# Shaping a Minibinder to a Basic Patch on an Archaeal J Domain Protein

A leucine, standing next to an arginine on a helix rich in positive charge, distinguishes this site on an archaeal J domain-containing protein. The binder is a two-helix minibinder of 67 residues.

Target: MEQNIEVNGNKIFLKISPYSARLSIATYKRKAIDALAKIGIEQRYIDIQFGGGSGFRENSWAEMSWIVNGQEHKYRCDSQTKDVDNVAAIAQVIAQDSKAVRRGLKSFGQVMNQFRLDAPGTTPHQKTAREIIGVESYVNDMAYITFQYKQRAKELHPDSQNGDKEAMQKLNEALAELHKELNGDL

Starting binder: NKKIKLYIILNKIYIIIMEYLVDKLLDYLFKKLGDGDDDQDKAYNIVLKVAFIMDKKFEKFLKKVLS

Here is the predicted structure of the unmutated complex.
Amino acid sequence: MEQNIEVNGNKIFLKISPYSARLSIATYKRKAIDALAKIGIEQRYIDIQFGGGSGFRENSWAEMSWIVNGQEHKYRCDSQTKDVDNVAAIAQVIAQDSKAVRRGLKSFGQVMNQFRLDAPGTTPHQKTAREIIGVESYVNDMAYITFQYKQRAKELHPDSQNGDKEAMQKLNEALAELHKELNGDL
Amino acid sequence: NKKIKLYIILNKIYIIIMEYLVDKLLDYLFKKLGDGDDDQDKAYNIVLKVAFIMDKKFEKFLKKVLS
């Protein structure tokens, strides 16, 4: 199913789909990288990160960053419940702006100023529940998630040499969040 | 747990192989369909359909092996 959404003032067609995260993310990442390359931004200066789950409501996100003339630019999308859809939104917005630049409808500077990090102290990305536990964004198997949680908990337990009470609390909160997302129980 | 370890291994192998496939399919389709924006958009859409099918088949395979 397709729908129009608005991201940073841009309308895009987004496929709301049973697409798996594995290869669809790779394809959308390639599309986003290709789009910036067509307007002169080299791949070595482009980074795309994503996190969060799929399925129910979760703080899923995607974030693309690149460097032009020593200045960092960033585009983050967290409006979708699935990580693949957030990556897709970024790819489609960037592709639209790339086309607009190449067709003379927008200037390169106009598009770059949209995404430029102007202020010191830009807030760092917060880790998702899956990132905290240490599983990939496409993982929906609660047994696998619980297994990884237990491994992390052994490392972070307050009684261990490298114990970290705050990190352990965040780990517990992450597991509870994923349990709610994947089981649908409240 | 033996099944969880197998799940991890199979996913890693699948991801490595299929990311390579995505890149090769796109390179092939760009050559075959042309270098225009509409041609490349068609190529991305074709590969997205392939990725959907392959991921669904892989999920069915995992359920059989890990059942």
């Amino acid at each position: 199913m397709e729908q129009n959404i608005e991201v940073n003032g841009n309308k895009i067609f987004l496929k709301i789909s049973p697409y798996s995260a594995r290869l669809s993310i790779a394809t959308y990442k390639r599309k986003a990288i290709d789009a910036l390359a067509k307007i002169g931004i080299e791949q070595r200066y482009i980074d795309i990160q994503f996190g969060g789950g799929s399925g129910f409501r979760e703080n899923s996100w995607a974030e693309m960053s690149w460097i032009v003339n020593g200045q960092e630019h960033k585009y983050r999308c967290d409006s979708q419940t699935k990580d693949v859809d957030n990556v897709a939104a970024i790819a489609q917005v960037i592709a639209q702006d790339s086309k607009a630049v190449r067709r003379g409808l927008k200037s390169f500077g106009q598009v770059m100023n949209q995404f430029r990090l102007d202020a010191p102290g830009t807030t760092p990305h917060q880790k998702t529940a899956r990132e905290i536990i240490g599983v990939e964004s496409y993982v929906n198997d609660m047994a696998y998630i619980t297994f990884q949680y237990k491994q992390r908990a052994k490392e972070l337990h307050p009684d261990s040499q490298n114990g970290d009470k705050e990190a352990m609390q965040k780990l517990n909160e992450a597991l509870a969040e994923l349990h709610k997302e994947l089981n649908g129980d409240l | 747990n033996k099944k969880i370890k197998l799940y991890i291994i199979l996913n890693k192998i699948y991801i490595i192989i299929m990311e390579y496939l995505v890149d090769k399919l796109l390179d092939y389709l760009f050559k075959k369909l042309g270098d225009g924006d509409d041609d490349q958009d068609k190529a991305y859409n074709i590969v997205l359909k392939v990725a959907f099918i392959m991921d669904k088949k892989f999920e069915k395979f995992l359920k059989k092996v890990l059942s």

That leucine is target L23, and binder M18, V22 and A51 rest against it. Every structure and outcome here comes from computation, with no binding measured. Mutations always refer to the binder, and each trial is compared with the working design, the best so far.

## Trial 1: D37Q+L48F+E59Q

Binder D37 forms salt bridges with target K38, R102 and R103, L48 lies against target S24, T27 and Y28, and E59 pairs with target R22. Predicted affinity falls sharply, and the starting design stays. No reliable pose emerges. Removing two acids from a basic surface is a plausible cause, though the bulkier F48 may contribute.

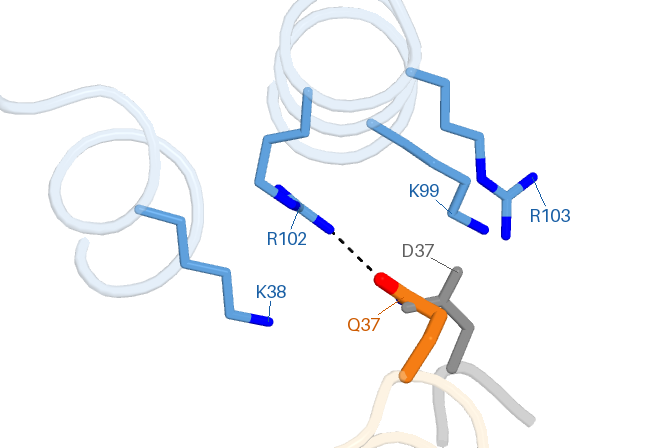
D37Q near target K38, K99, R102 and R103, with the old side chain gray, the new one orange and target residues blue. Here and below, any dashes link polar atoms that lie close in one sampled model; the discussion ignores those that don't recur across predictions.

## Trial 2: I8E+Q40W

Binder I8 touches target Y144, and Q40 hydrogen-bonds to target K38. The pair is predicted to be neutral and is not kept. E8 still meets Y144 and adds a hydrogen bond to target Q148, while W40 lies against target D34 and K38. Both positions may be tolerant, or a gain may offset a loss.

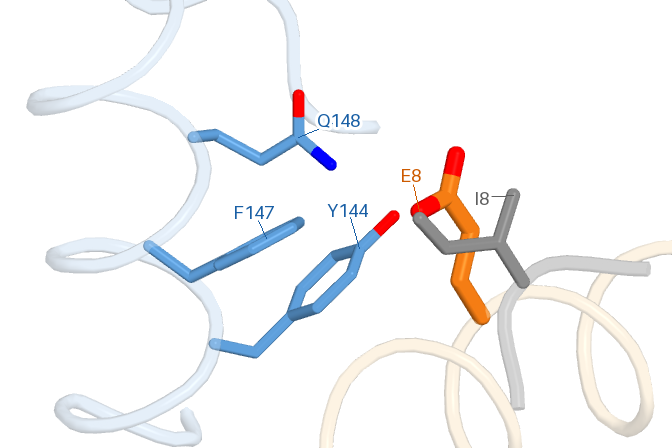
I8E beside target Y144, F147 and Q148.

## Trial 3: I15Q+F30Q

Binder I15 rests on target R22, and F30 grazes target R30 and D34. Predicted affinity hardly moves, so the working design stands. Q15 retains the R22 contact and Q30 hydrogen-bonds to both its neighbors, but binder D37 and Q40 lose their bonds to target K38, perhaps cancelling any benefit.

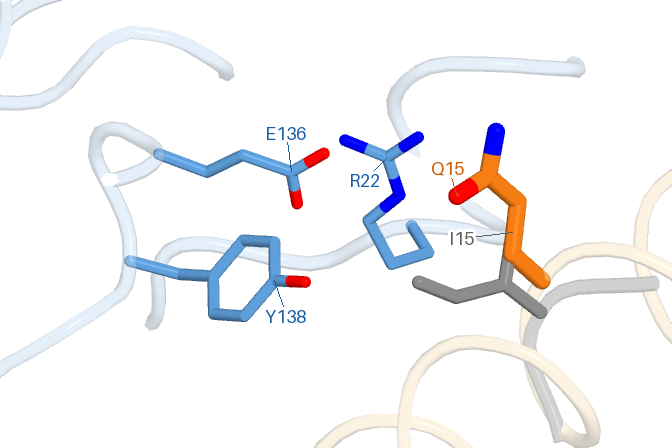
I15Q with target R22, E136 and Y138.

## Trial 4: Y14E

Binder Y14 only brushes target L23. The mutation is predicted to stabilize the complex and enters the working design. E14 forms a salt bridge with target R22. Elsewhere, binder E19 pairs with target K29, and binder V22 and M54 gain contacts with target A26 and L23, respectively. The benefit may come from the added charge pair, the closer fit around it, or both.

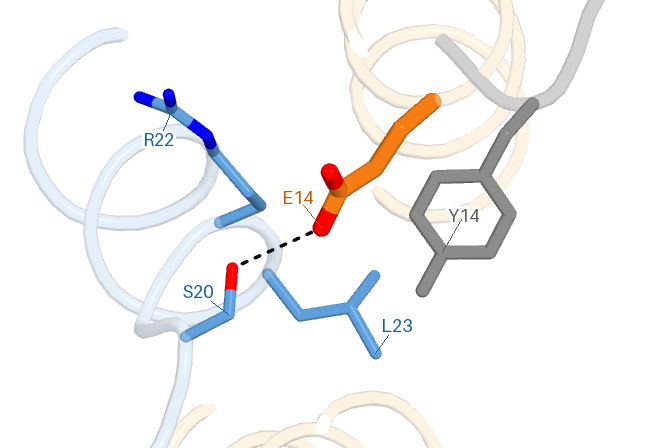
Y14E among target S20, R22 and L23.

## Trial 5: L48V+A51F+K63Q

Binder L48 covers target S24, T27 and Y28, A51 sits against target L23 and S24, and K63 skims target M1 and Q3. This variant underperforms in silico and is dropped. V48 keeps its partners and adds target Y19, F51 touches only L23, and Q63 has no lasting contact. The binder shifts, and its D55 loses hydrogen bonds to the backbone of target R22 and L23. Crowding by F51 could explain this, although it is not tested alone.

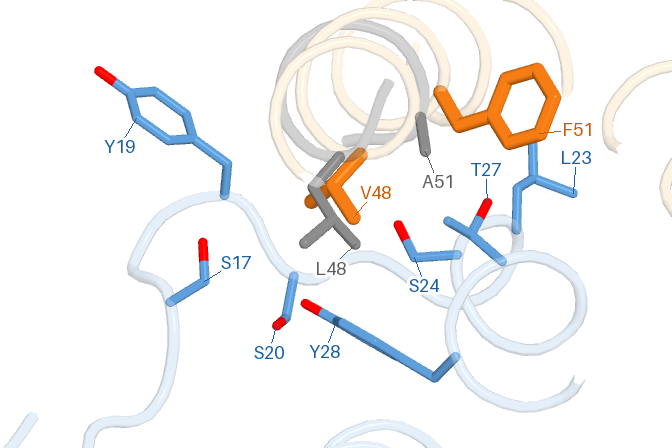
L48V and A51F facing target Y19, L23, S24, T27 and Y28.

## Trial 6: E14T+D23F+F30I

Binder E14 and D23 form salt bridges with target R22 and R30, respectively, while F30 lightly touches target R30 and D34. The set is predicted to be harmless but offers no gain, and is left behind. In a shifted pose, T14 makes no stable contact, I30 grazes R30, and F23 lies on target A26 and R30. Neither salt bridge seems indispensable, possibly because the new ring compensates.

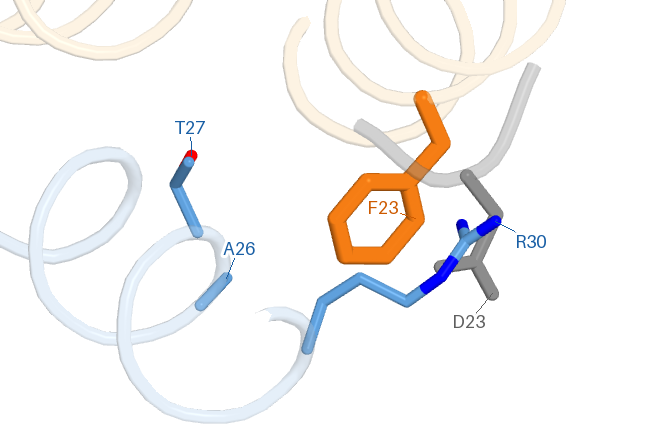
D23F next to target A26, T27 and R30.

## Trial 7: V22L+F52N+D55E

Binder V22 contacts target A26 and T27, F52 leans on target Y19, and D55 hydrogen-bonds to the backbone of target R22, L23 and S24. Predicted affinity rises, and all three mutations are carried forward.

The binder settles differently. N52 keeps Y19 and hydrogen-bonds to target S24 and the A21 backbone, E55 retains the backbone bonds to R22 and L23, and L22 just reaches L23. Binder L48 and K49 also gain contact with Y19. An amide suits the exposed polar groups where the target's loop enters its helix, which may explain the gain, but the credit cannot be divided.

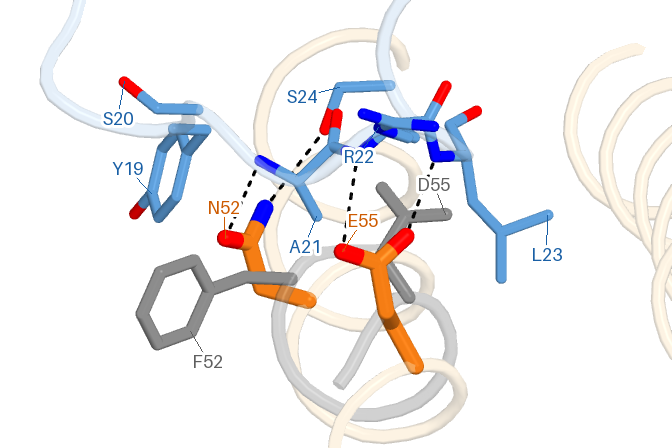
D55E and F52N along the target stretch from Y19 to S24.

## Trial 8: L22I+Y44S

Binder L22 has slight contact with target L23, while Y44 lies along target K31 and hydrogen-bonds to target D34. The pair is predicted to be strongly deleterious and is discarded. The model finds no dependable pose. Serine probably lacks the reach to replace the tyrosine's ring and hydroxyl, though I22 may share the blame.

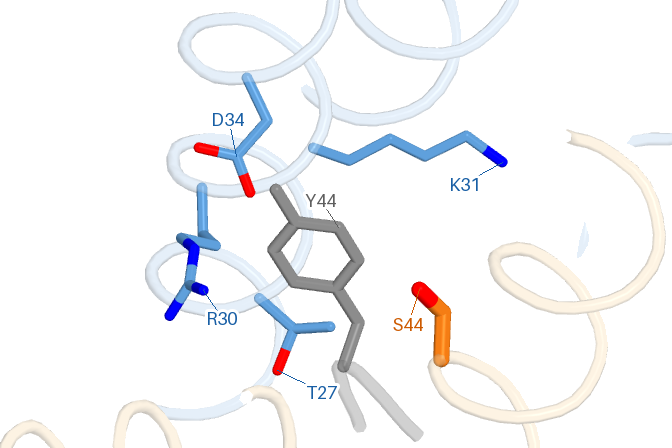
Y44S opposite target T27, R30, K31 and D34.

## Trial 9: Q40N+V47L+A51M

Binder Q40 hydrogen-bonds to target K38, V47 touches target T27, and A51 meets target L23. Together the mutations are predicted to destabilize the complex severely, and none is kept. Without a trustworthy pose, we can only infer that larger residues at 47 and 51 may push the helices apart, or that N40 falls short of K38.

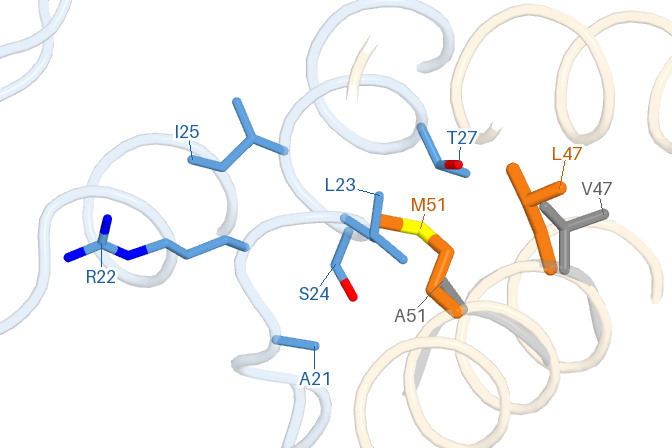
A51M and V47L near target L23, S24 and T27, with the variant laid onto the earlier design's pose.

## Trial 10: D37S+Y44R

Binder D37 pairs with target R102 and R103, and Y44 contacts target K31 and D34. Predicted affinity falls steeply, leaving the working design unchanged. The binder cannot be placed with confidence. Removing an acid and adding an arginine both plausibly work against this positively charged surface.

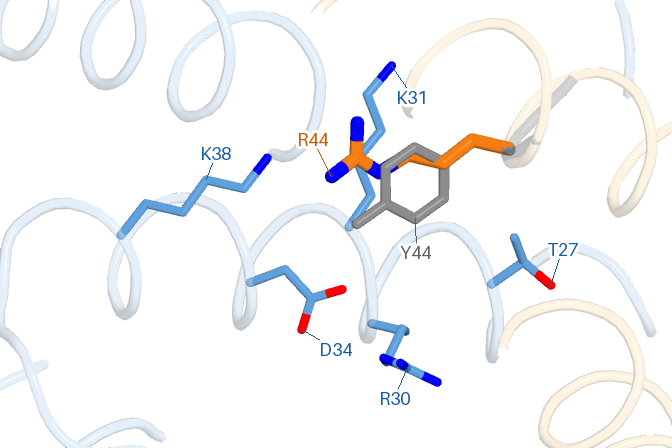
Y44R near target R30, K31, D34 and K38, with the variant superimposed on the earlier design's pose.

## Trial 11: D27S+D41I+K49E

Binder D27 and D41 form salt bridges with target R30 and K99, respectively, and K49 rests on target Y19. The combination is predicted to be very harmful and is set aside. Its pose is unresolved. Losing two charge pairs is a likely cause, and an acid added at 49 would be poorly placed to restore them.

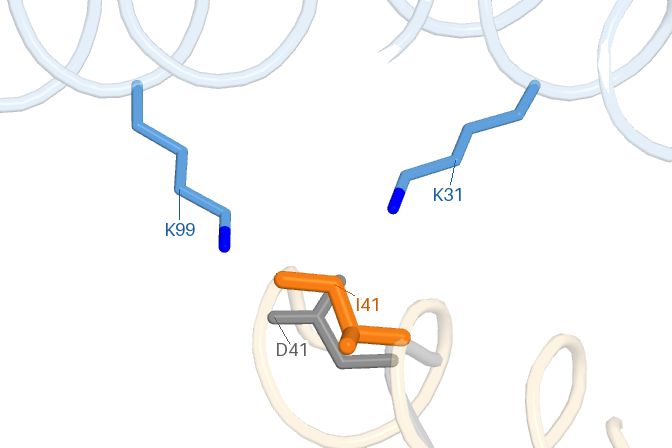
D41I near target K31 and K99, with the variant overlaid on the earlier design's pose.

## Trial 12: E14F+A51G

In the current pose, binder E14 no longer has a steady partner, and A51 touches target L23. The variant outperforms in silico and becomes the working design. F14 now lies against L23, G51 scarcely touches it, and binder L22 closes in on it. Glycine may make room while the ring covers the leucine's hydrophobic surface. This fits the setbacks with larger residues at 51, but neither mutation is isolated.

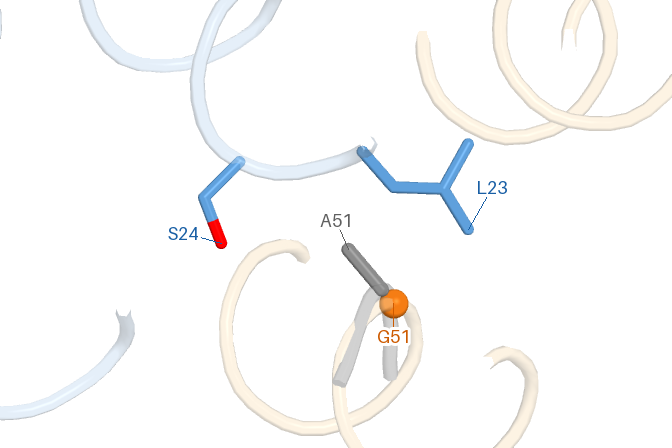
A51G beside target L23 and S24.

## Trial 13: D35G+N45D+N52K

Binder D35, in the loop, has no steady target contact. N45 brushes target Y19, and N52 touches target Y19 and A21 while hydrogen-bonding to S24. The set is predicted to be deleterious and is not adopted. G35 and D45 make no lasting contacts, K52 keeps only Y19, and binder L48 loses that tyrosine. The missing hydrogen bond at 52 is a reasonable suspect.

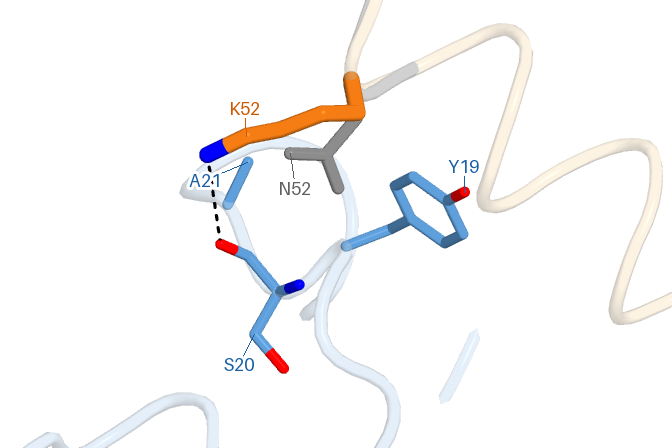
N52K near target Y19, S20 and A21, with the old binder laid onto the new pose.

## Trial 14: F30L

Binder F30 makes only glancing contact with target R30 and D34. Predicted affinity falls, so phenylalanine stays. L30 touches the same residues just as lightly. Farther away, binder L48 and K49 lose target Y19, while binder Y44 gains target R30. Local contacts do not explain the decline, and earlier sets that replaced F30 were neutral, so its role may depend on context.

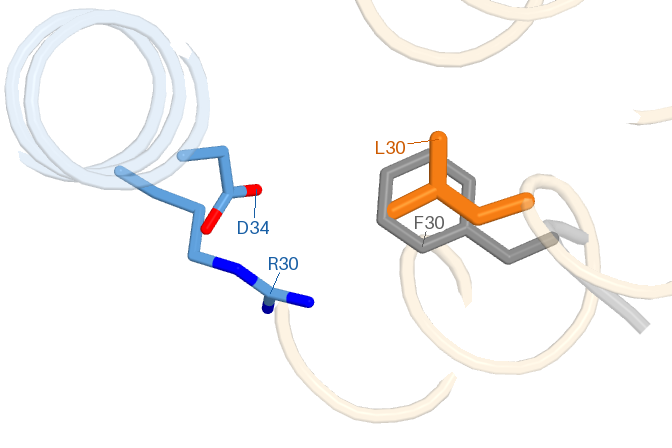
F30L alongside target R30 and D34.

## Trial 15: D27E+F30I+Q40H

Binder D27 pairs with target R30, F30 skims target R30 and D34, and Q40 hydrogen-bonds to target K38. The variant underperforms badly in silico and is rejected, with no credible pose. E27 preserves the charge, and sets containing I30 or replacing Q40 have been tolerated before, so the cause is unclear.

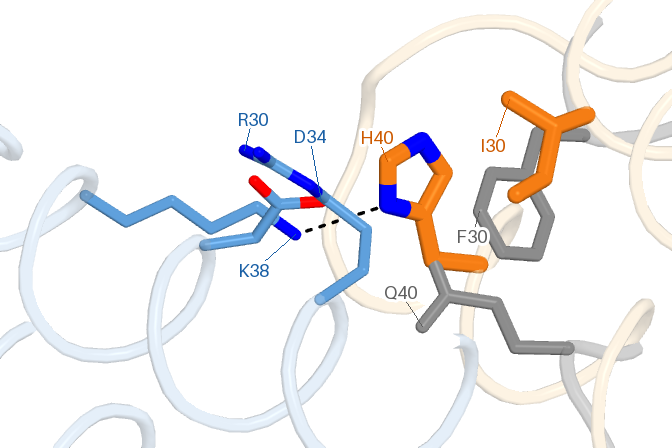
Q40H and F30I around target R30, D34 and K38.

## What this target wants

The best design overall comes from trial 12 and differs from the start by Y14F+V22L+A51G+F52N+D55E. Its predicted affinity is far higher, and its interface is modelled with confidence.

Final binder: NKKIKLYIILNKIFIIIMEYLLDKLLDYLFKKLGDGDDDQDKAYNIVLKVGNIMEKKFEKFLKKVLS

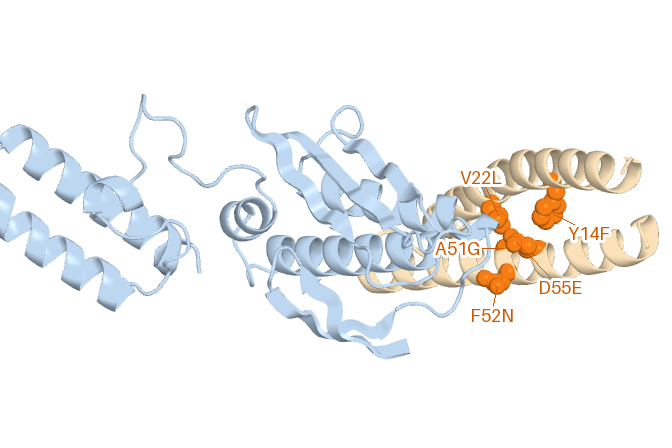
The final complex, with the target pale blue, the binder pale orange and side chains that differ from the start as orange spheres.

The predictions favor hydrophobic cover for target L23, supplied by binder F14, I15, M18 and L22, with a very small residue at 51. Along the target helix, they favor retaining binder V47 and L48 against T27, and Y44 against K31 and D34. Where the target's loop meets that helix, the favored binder has hydrogen-bonding side chains, N52 and E55, with L48 and K49 resting on target Y19.

Acids complete the modelled interface. Binder D37 faces target K38, R102 and R103, D41 faces K99, D23 and D27 face R30, and E55 and E59 face R22. Of these, D23 appears replaceable in at least one combination.

The predictions argue against removing the acids at binder 27, 37 or 41, replacing Y44, enlarging 51, or putting lysine at 52 or leucine at 30. Only the last warning rests on a single mutation, and the others are inferred from combined changes.